# Substitutions in a minibinder against a cupin domain-containing protein

The target was a cupin domain-containing protein from a Chloroflexota bacterium.

Target sequence: MTGSNERLETSAWINPRQIAAAANVNGAVWSLTSSDLNMNVVVISADTPIQRHLNREVDVVVIAVAGEGIVLVDEDEYRLNPQEVLVIPVGAWRSVRPAGTSFSYMTIHRRRAGLWPTRKQ

Starting binder sequence: EEYEKKFSKEAQKVLKKQYKAHKSGKFKLPESKRNLTLEEFFKKVLEKYGGKVTPEDVLSFLYEELF

In silico complex, binder last:
């Protein structure tokens, strides 16, 4: 896959709070993808939570940017406020929703080496 | 079409719902997935998870870069 394997060629310099505040949609409102890193600035609302799912590949650094997030990691609950960091270990079930109307955060993780399943009948 | 049969009915529903939300502008997918057609979306999930694809597999695919 092209693009996703490219080495980062130039510095990226962002203010995640300004990016999130300027966004007019929910979801991944800013992304960086390189051979070493994957980063996203994400905005969610009560209508667009990140539903419970599993990440089998990487630890994920989550940095809260605006609003308060209610994060579940397996059996544990965390309330993340701006400037707080949560590292979610690989293999954990996770979800997040805003405590109020909106929550914004940034994710950072290594690029996955991903093993695609062999095709089977 | 035949790739869709590898998904449970609920997995198909989850995938189509999230694709519709993305295309209608309600939730922007990460850059790596942003320009996929619905068919490509099904195929990529199947390539990653194989076998009978569950709703959890679809959600993991959707959110793995976002949380």
């Amino acid at each position: 896959m092209t693009g996703s394997n490219e080495r980062l060629e130039t510095s990226a310099w962002i203010n995640p709070r300004q990016i999130a505040a300027a966004a007019n949609v929910n979801g991944a409102v800013w992304s960086l993808t390189s051979s070493d890193l994957n980063m996203n600035v994400v905005v969610i609302s009560a209508d667009t939570p990140i539903q419970r799912h599993l990440n089998r590949e990487v630890d994920v650094v989550v940095i809260a940017v605006a609003g308060e997030g209610i994060v579940l990691v397996d059996e544990d609950e965390y309330r993340l406020n701006p400037q707080e960091v949560l590292v979610i270990p690989v293999g954990a079930w996770r979800s997040v929703r805003p405590a109020g109307t909106s929550f914004s955060y940034m994710t950072i993780h290594r690029r996955r080496a991903g093993l695609w399943p062999t095709r089977k009948q | 079409e035949e790739y869709e049969k590898k998904f449970s009915k609920e997995a198909q529903k989850v995938l189509k719902k999230q694709y519709k939300a993305h295309k209608s502008g309600k939730f922007k997918l990460p850059e790596s997935k942003r320009n996929l057609t619905l068919e490509e979306f099904f195929k990529k999930v199947l390539e990653k998870y194989g076998g009978k694809v569950t709703p959890e597999d679809v959600l993991s695919f959707l959110y793995e870069e976002l949380f």

All structures and binding effects were computed rather than measured, and experiments could show otherwise.

## 1. Q18F+L66H

In the starting design, the initial baseline, binder Q18 grazed target Q51, while L66 lay against target N40 and V42 and hydrogen-bonded to Y105 through its backbone. The calculation strongly disfavored this mutant. H66 bonded to target N40 and T107 but lost V42 and Y105, and the neighboring binder F67 lost target V62 and V71. A polar ring at 66 may have disturbed the seating of the binder's C-terminus, although Q18F was not tested separately.

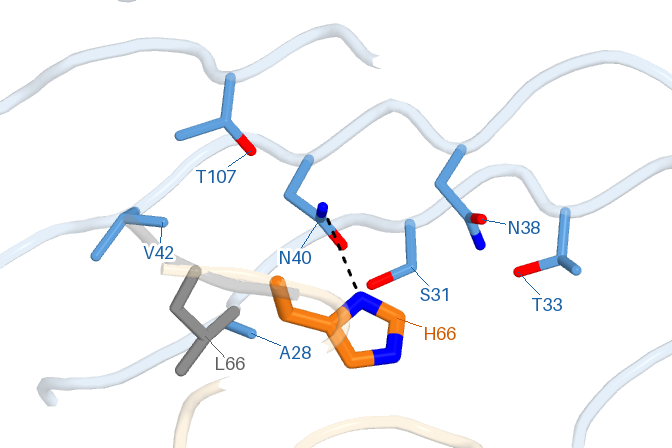
L66H near target N40, V42 and T107, with the old side chain gray, the new one orange and target residues blue. Each close-up shows one of several predicted models, with close polar atoms joined by dashes; only those that persist from model to model count as bonds in the text.

## 2. K26E+K28E+L66R

Binder K26 lightly touched target N26 and T48, and L66 met N40 and V42. Binder K28 rested on target V25 and G27 and formed backbone hydrogen bonds with N26 and A28. Predicted affinity was far lower, and no reliable binding arrangement emerged. Either the loop's charge reversals or a charged residue beside target V42 could have been responsible.

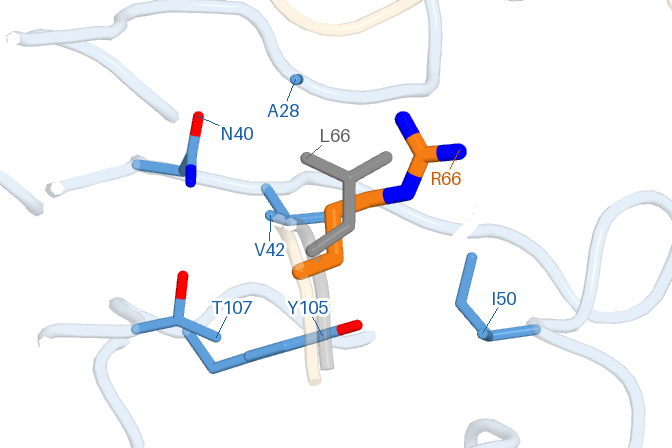
L66R with target N40, V42, I50 and Y105.

## 3. L29I+E47S

Binder L29 brushed target A28, and E47 had no consistent partner. The mutant was disfavored by the calculation. Both positions remained peripheral, while binder F27 lost target I50. The β-branched isoleucine may have shifted the loop, but the contacts offered no firm explanation.

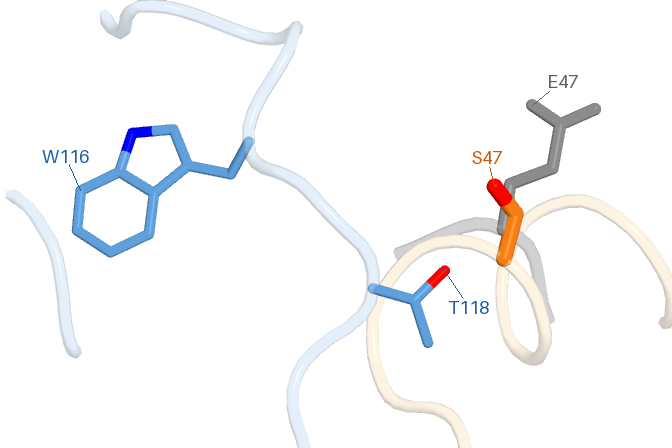
E47S with target W116 and T118.

## 4. K28Q+P30Y+K48L

Binder K28 paired with the target's V25–A28 loop, and P30 skimmed target A28, S31 and N40. Binder K48 formed a salt bridge with target E57 and touched W116. Predicted affinity fell sharply, and the binder could not be placed with confidence. Losing the salt bridge or the proline's restraint on the loop were both plausible causes.

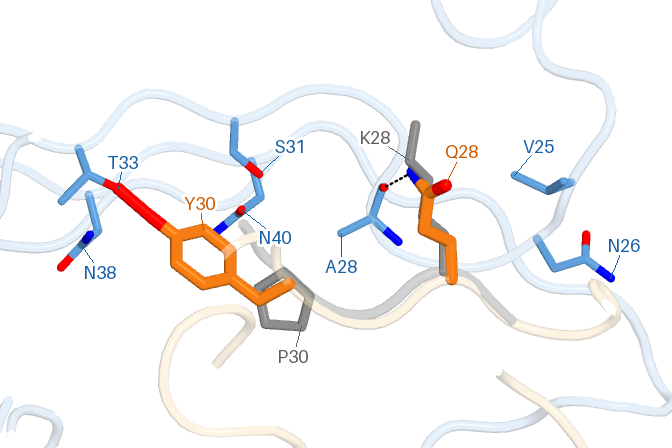
K28Q+P30Y with target V25, N26, A28, S31 and N40.

## 5. K26M+L59R

Binder K26 made glancing contact with target N26 and T48, and L59 leaned on target Q51. Predicted affinity was essentially unchanged, so the baseline was retained. M26 remained marginal, and R59 only grazed target Q51, R52 and H53. Binder L66 traded target N40 and V42 for I50, and F27 lost I50, suggesting some tolerance for rearrangement.

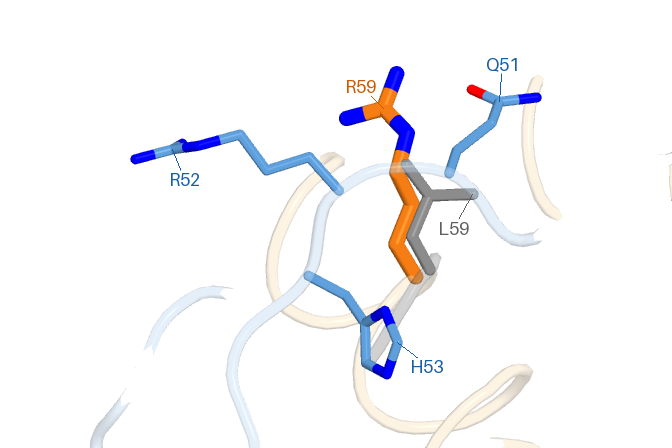
L59R with target Q51, R52 and H53.

## 6. L15I+K28I

Binder L15 lay outside the interface, whereas K28 contacted target V25 and G27 and paired with the backbone of N26 and A28. The calculation had no clear preference, and the baseline stood. I28 preserved the V25 contact and the backbone bonds, suggesting that this position did not require a positive charge.

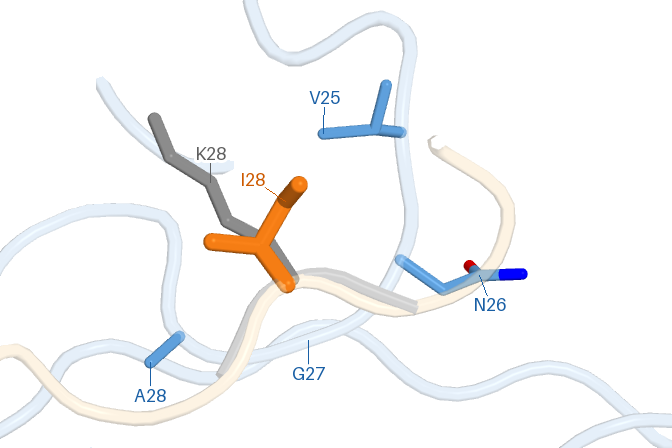
K28I with target V25, N26, G27 and A28.

## 7. K44E+E56K+E65I

Binder K44 brushed target M1 and W116, and E56 lay against W93. Binder E65 formed a salt bridge with target R112 and backbone hydrogen bonds to N40 and T107. This combination was heavily disfavored, yielding no dependable complex. Isoleucine could not pair with R112, which may have mattered, but the accompanying charge reversals prevented attribution.

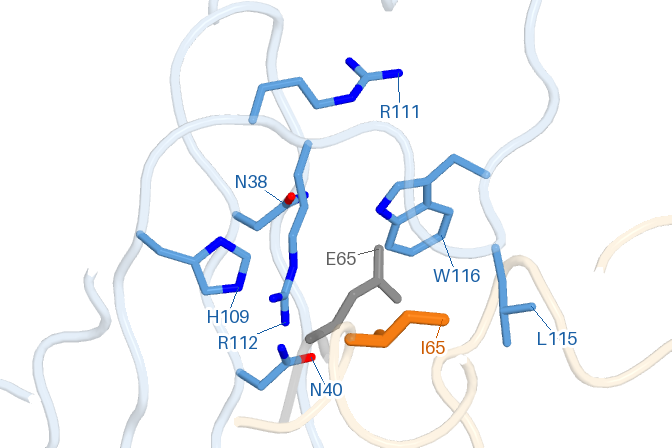
E65I with target N38, N40, H109 and R112.

## 8. K28R+L59Y

Binder K28 sat along target V25–A28, and L59 contacted target Q51. Predicted affinity was higher, and this mutant became the baseline. R28 kept V25 and the backbone pairing but lost G27, while Y59 still met Q51. An aromatic ring might cover the glutamine better than leucine did, though the contacts did not explain the gain or separate the substitutions.

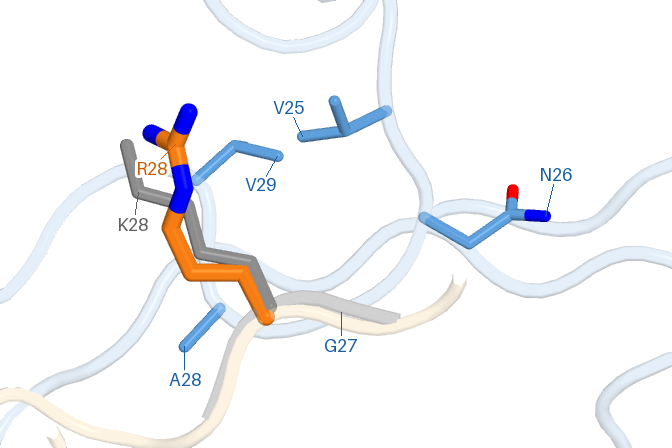
K28R with target V25, N26, G27 and A28.

## 9. R28K+F67L

Binder R28 touched target V25. The terminal F67 occupied a largely hydrophobic pocket formed by target I50, H53, V62, V71, I88, R94, S95, V96 and Y105. Predicted affinity held about level, and neither substitution was kept. K28 touched G27 instead of V25. L67 no longer reached V62, V71 or Y105, but its remaining pocket contacts and backbone bond to R94 apparently sufficed.

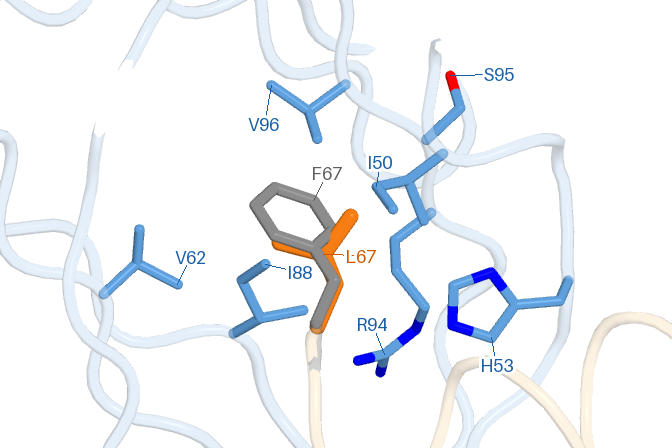
F67L with target I50, H53, V62, I88, R94 and V96.

## 10. E56H+S60Y

Binder E56 rested against target W93, and S60 hydrogen-bonded to the backbone of target L54. The calculation strongly disfavored the pair. H56 still touched W93, while Y60 spread over target H53, L54, N55 and E57 and hydrogen-bonded to E57 and R112. These added contacts may not have offset losing serine's close bond to L54, although removing the charge at 56 could also have contributed.

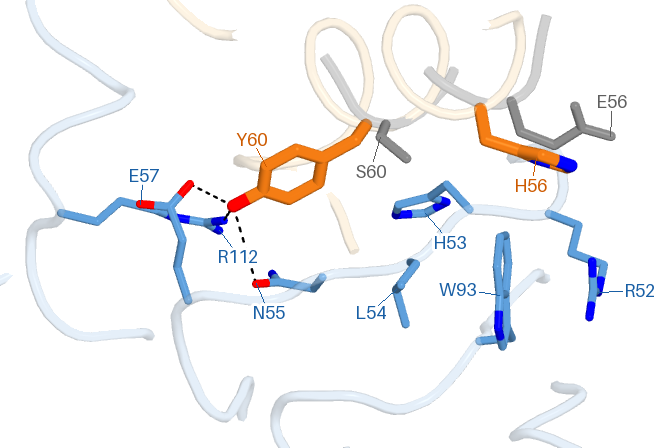
S60Y+E56H with target H53, L54, E57, W93 and R112.

## 11. P30L+Y59L+S60N

Binder P30 had been only a marginal contact in the starting design, Y59 covered target Q51, and S60 bonded to the L54 backbone. Predicted affinity was much lower, with no trustworthy placement of the binder. Leucine at 59 had been compatible with the starting complex, so suspicion fell mainly on the lost proline or the larger side chain at 60.

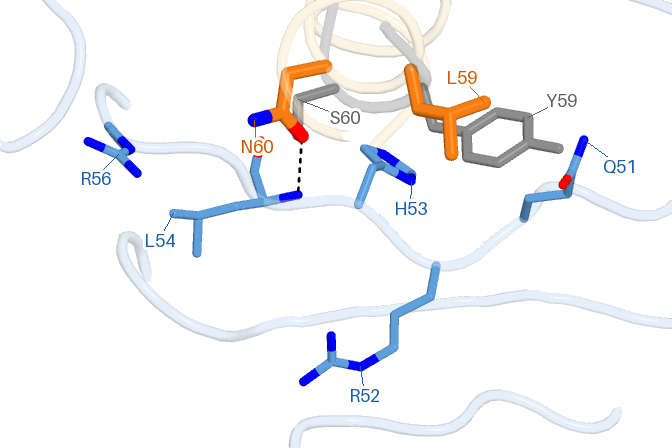
S60N+Y59L with target Q51, R52, H53 and L54.

## 12. K33I+E65D+F67L

Binder K33 had no persistent target contact, and F67 filled the pocket. In this baseline, binder E65 made backbone bonds to target N40 and T107 but showed no salt bridge. The calculation favored the mutant, which replaced the baseline.

D65 kept the backbone bonds and paired with target R112, I33 grazed L115, and L67 again made a smaller set of pocket contacts. Binder E31 and E64 gained contacts with target S31 and N55, respectively. The shorter acid may have been better positioned for R112, but no substitution was isolated.

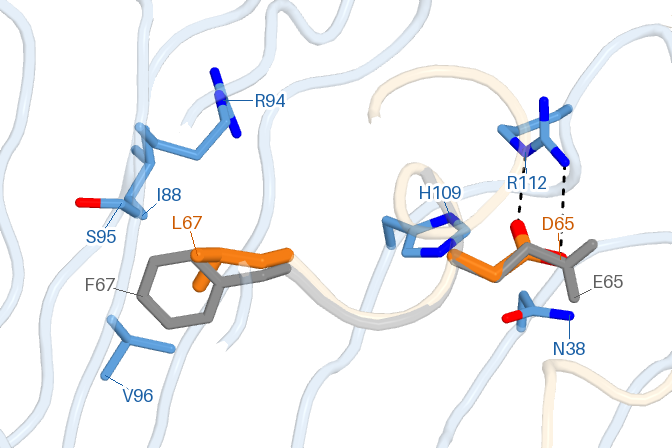
F67L+E65D with target I88, R94, V96, H109 and R112.

## 13. L15V+R28K+L67F

Binder L15 was away from the target, R28 touched target V25, and L67 sat among target I50, H53, I88 and R94–V96. Predicted affinity was lower. K28 added target G27 and A28 contacts and F67 regained V62, V71 and Y105, yet binder F27 lost I50. Fuller pocket occupancy thus guaranteed no gain. Valine's weaker helix propensity at 15 was another possible cost.

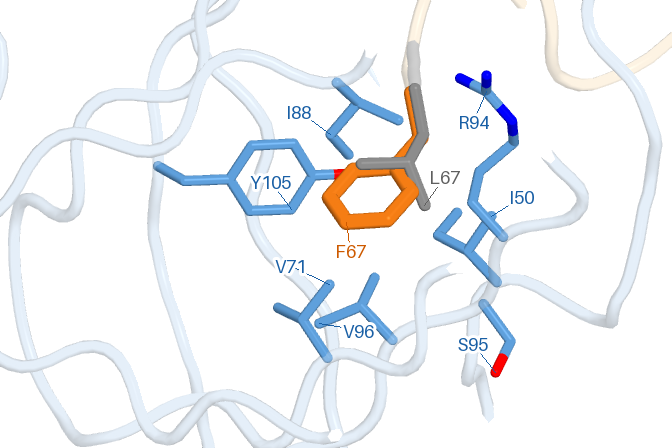
L67F with target I50, V71, I88, V96 and Y105.

## 14. F27Y+E31F+L67W

Binder F27 lay against target N26, G27, T48 and I50, and L67 occupied the pocket. Binder E31 touched target S31 and hydrogen-bonded to T33. The mutant was strongly disfavored, and its binding mode was unresolved. Tryptophan may have exceeded a pocket that accepted leucine and phenylalanine, though the added hydroxyl at 27 and the lost hydrogen-bonding group at 31 were also candidates.

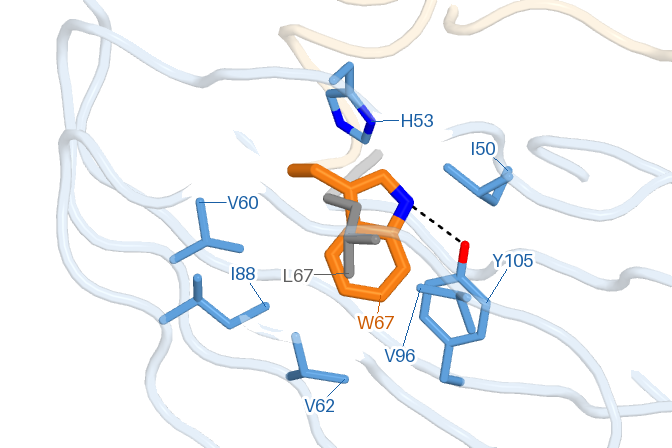
L67W with target I50, H53, V60, V62, I88 and Y105.

## 15. E31Y+S60W+L67N

Binder E31 bonded to target T33, S60 bonded to the L54 backbone, and L67 lay in the pocket. Predicted affinity dropped steeply, and no credible complex was obtained. Burying a polar amide among hydrophobic residues and forcing an indole into serine's space could each have been costly.

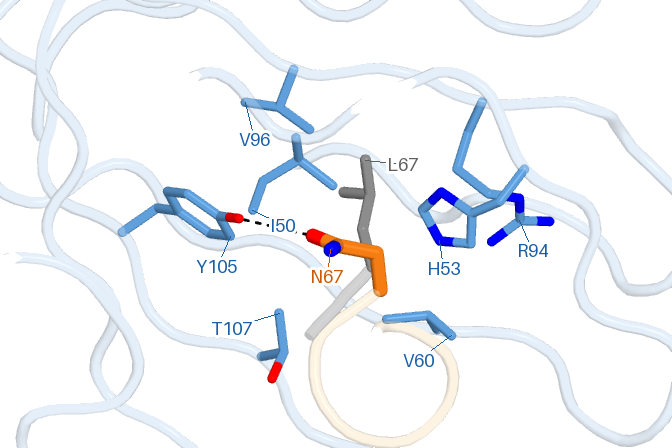
L67N with target I50, H53, V60, V96 and Y105.

## 16. R28K+Y63F

Binder R28 contacted target V25, and Y63 lay against target I50, Q51 and H53. The calculation was indifferent to the change, leaving the baseline in place. K28 kept the backbone pairing, F63 retained I50 and H53 but lost Q51, and binder D57 lost its salt bridge to target R56. The ring at 63 seemed more important than its hydroxyl.

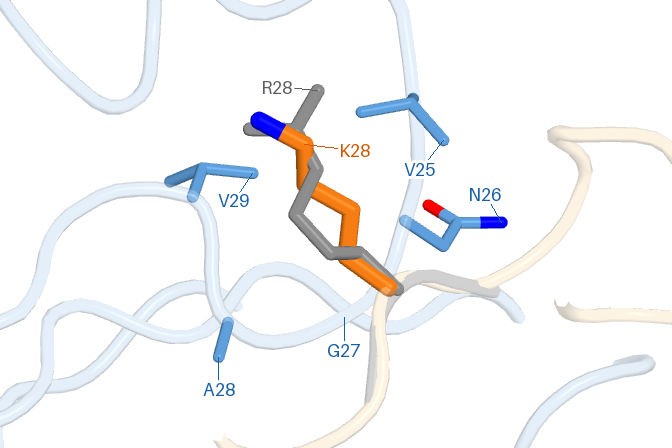
R28K with target V25, N26, G27 and A28.

## 17. E31D+K48R+F61W

Binder E31 engaged target S31 and T33, K48 paired with target E57 close to the like-charged R112, and F61 touched L115. These conservative substitutions were disfavored by the calculation. R48 and W61 kept the same partners, but D31 lost the T33 hydrogen bond. Aspartate's shorter reach was a plausible cause, although the larger residues at 48 and 61 could not be excluded.

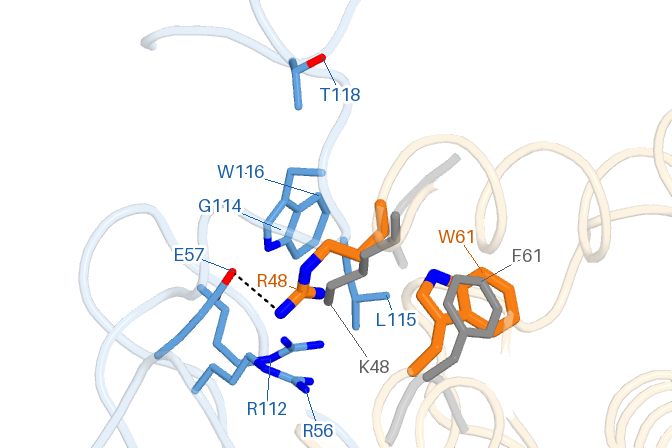
K48R+F61W with target E57, R112, L115 and W116.

## 18. E1L+K44F

Binder E1 made no stable target contact, and K44 just reached target L115. Predicted affinity barely moved, and the substitutions were not adopted. L1 stayed out of the interface, F44 settled against target P117, and binder E31 gained target T2. These peripheral contacts apparently added little.

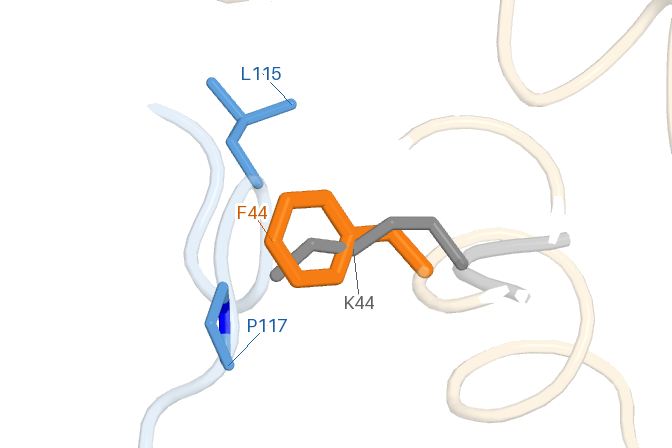
K44F with target L115 and P117.

## Final design and target preferences

Mutant 12 was the best design overall, carrying K28R+K33I+L59Y+E65D+F67L relative to the start. Its predicted affinity was far higher than that of the starting design, and its interface was modelled with confidence.

Final binder sequence: EEYEKKFSKEAQKVLKKQYKAHKSGKFRLPESIRNLTLEEFFKKVLEKYGGKVTPEDVYSFLYEDLL

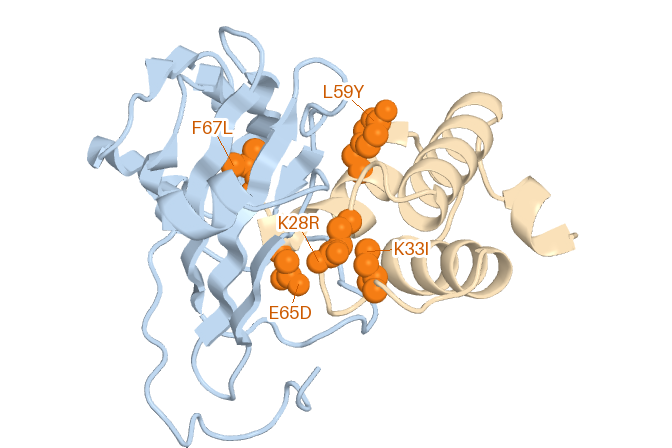
The final complex, with the target pale blue, the binder pale orange and side chains that differ from the start shown as orange spheres.

The predictions favored a hydrophobic binder C-terminus, with leucine at 66 against target N40 and V42, and leucine or phenylalanine at 67 in the pocket around I50, I88 and V96. Just before these, the preferred design had aspartate at 65 and glutamate at 64, both paired with target R112. The same helix carried aromatic rings at 59 and 63 over target Q51 and the I50/H53 surface, respectively, and a small serine at 60 bonded to the L54 backbone.

In the binder loop, F27 covered target N26, G27, T48 and I50, and glutamate at 31 reached T33. Position 28 paired through its backbone with target N26 and A28 and accepted arginine, lysine or isoleucine. Binder K48 complemented target E57.

The calculations argued against larger residues at binder position 60, histidine or arginine at 66, tryptophan or asparagine at 67, and loss of P30, the acid at 65 or the glutamate at 31. Because every mutant combined substitutions, these cautions remained inferences, and additional contacts alone did not reliably raise predicted affinity.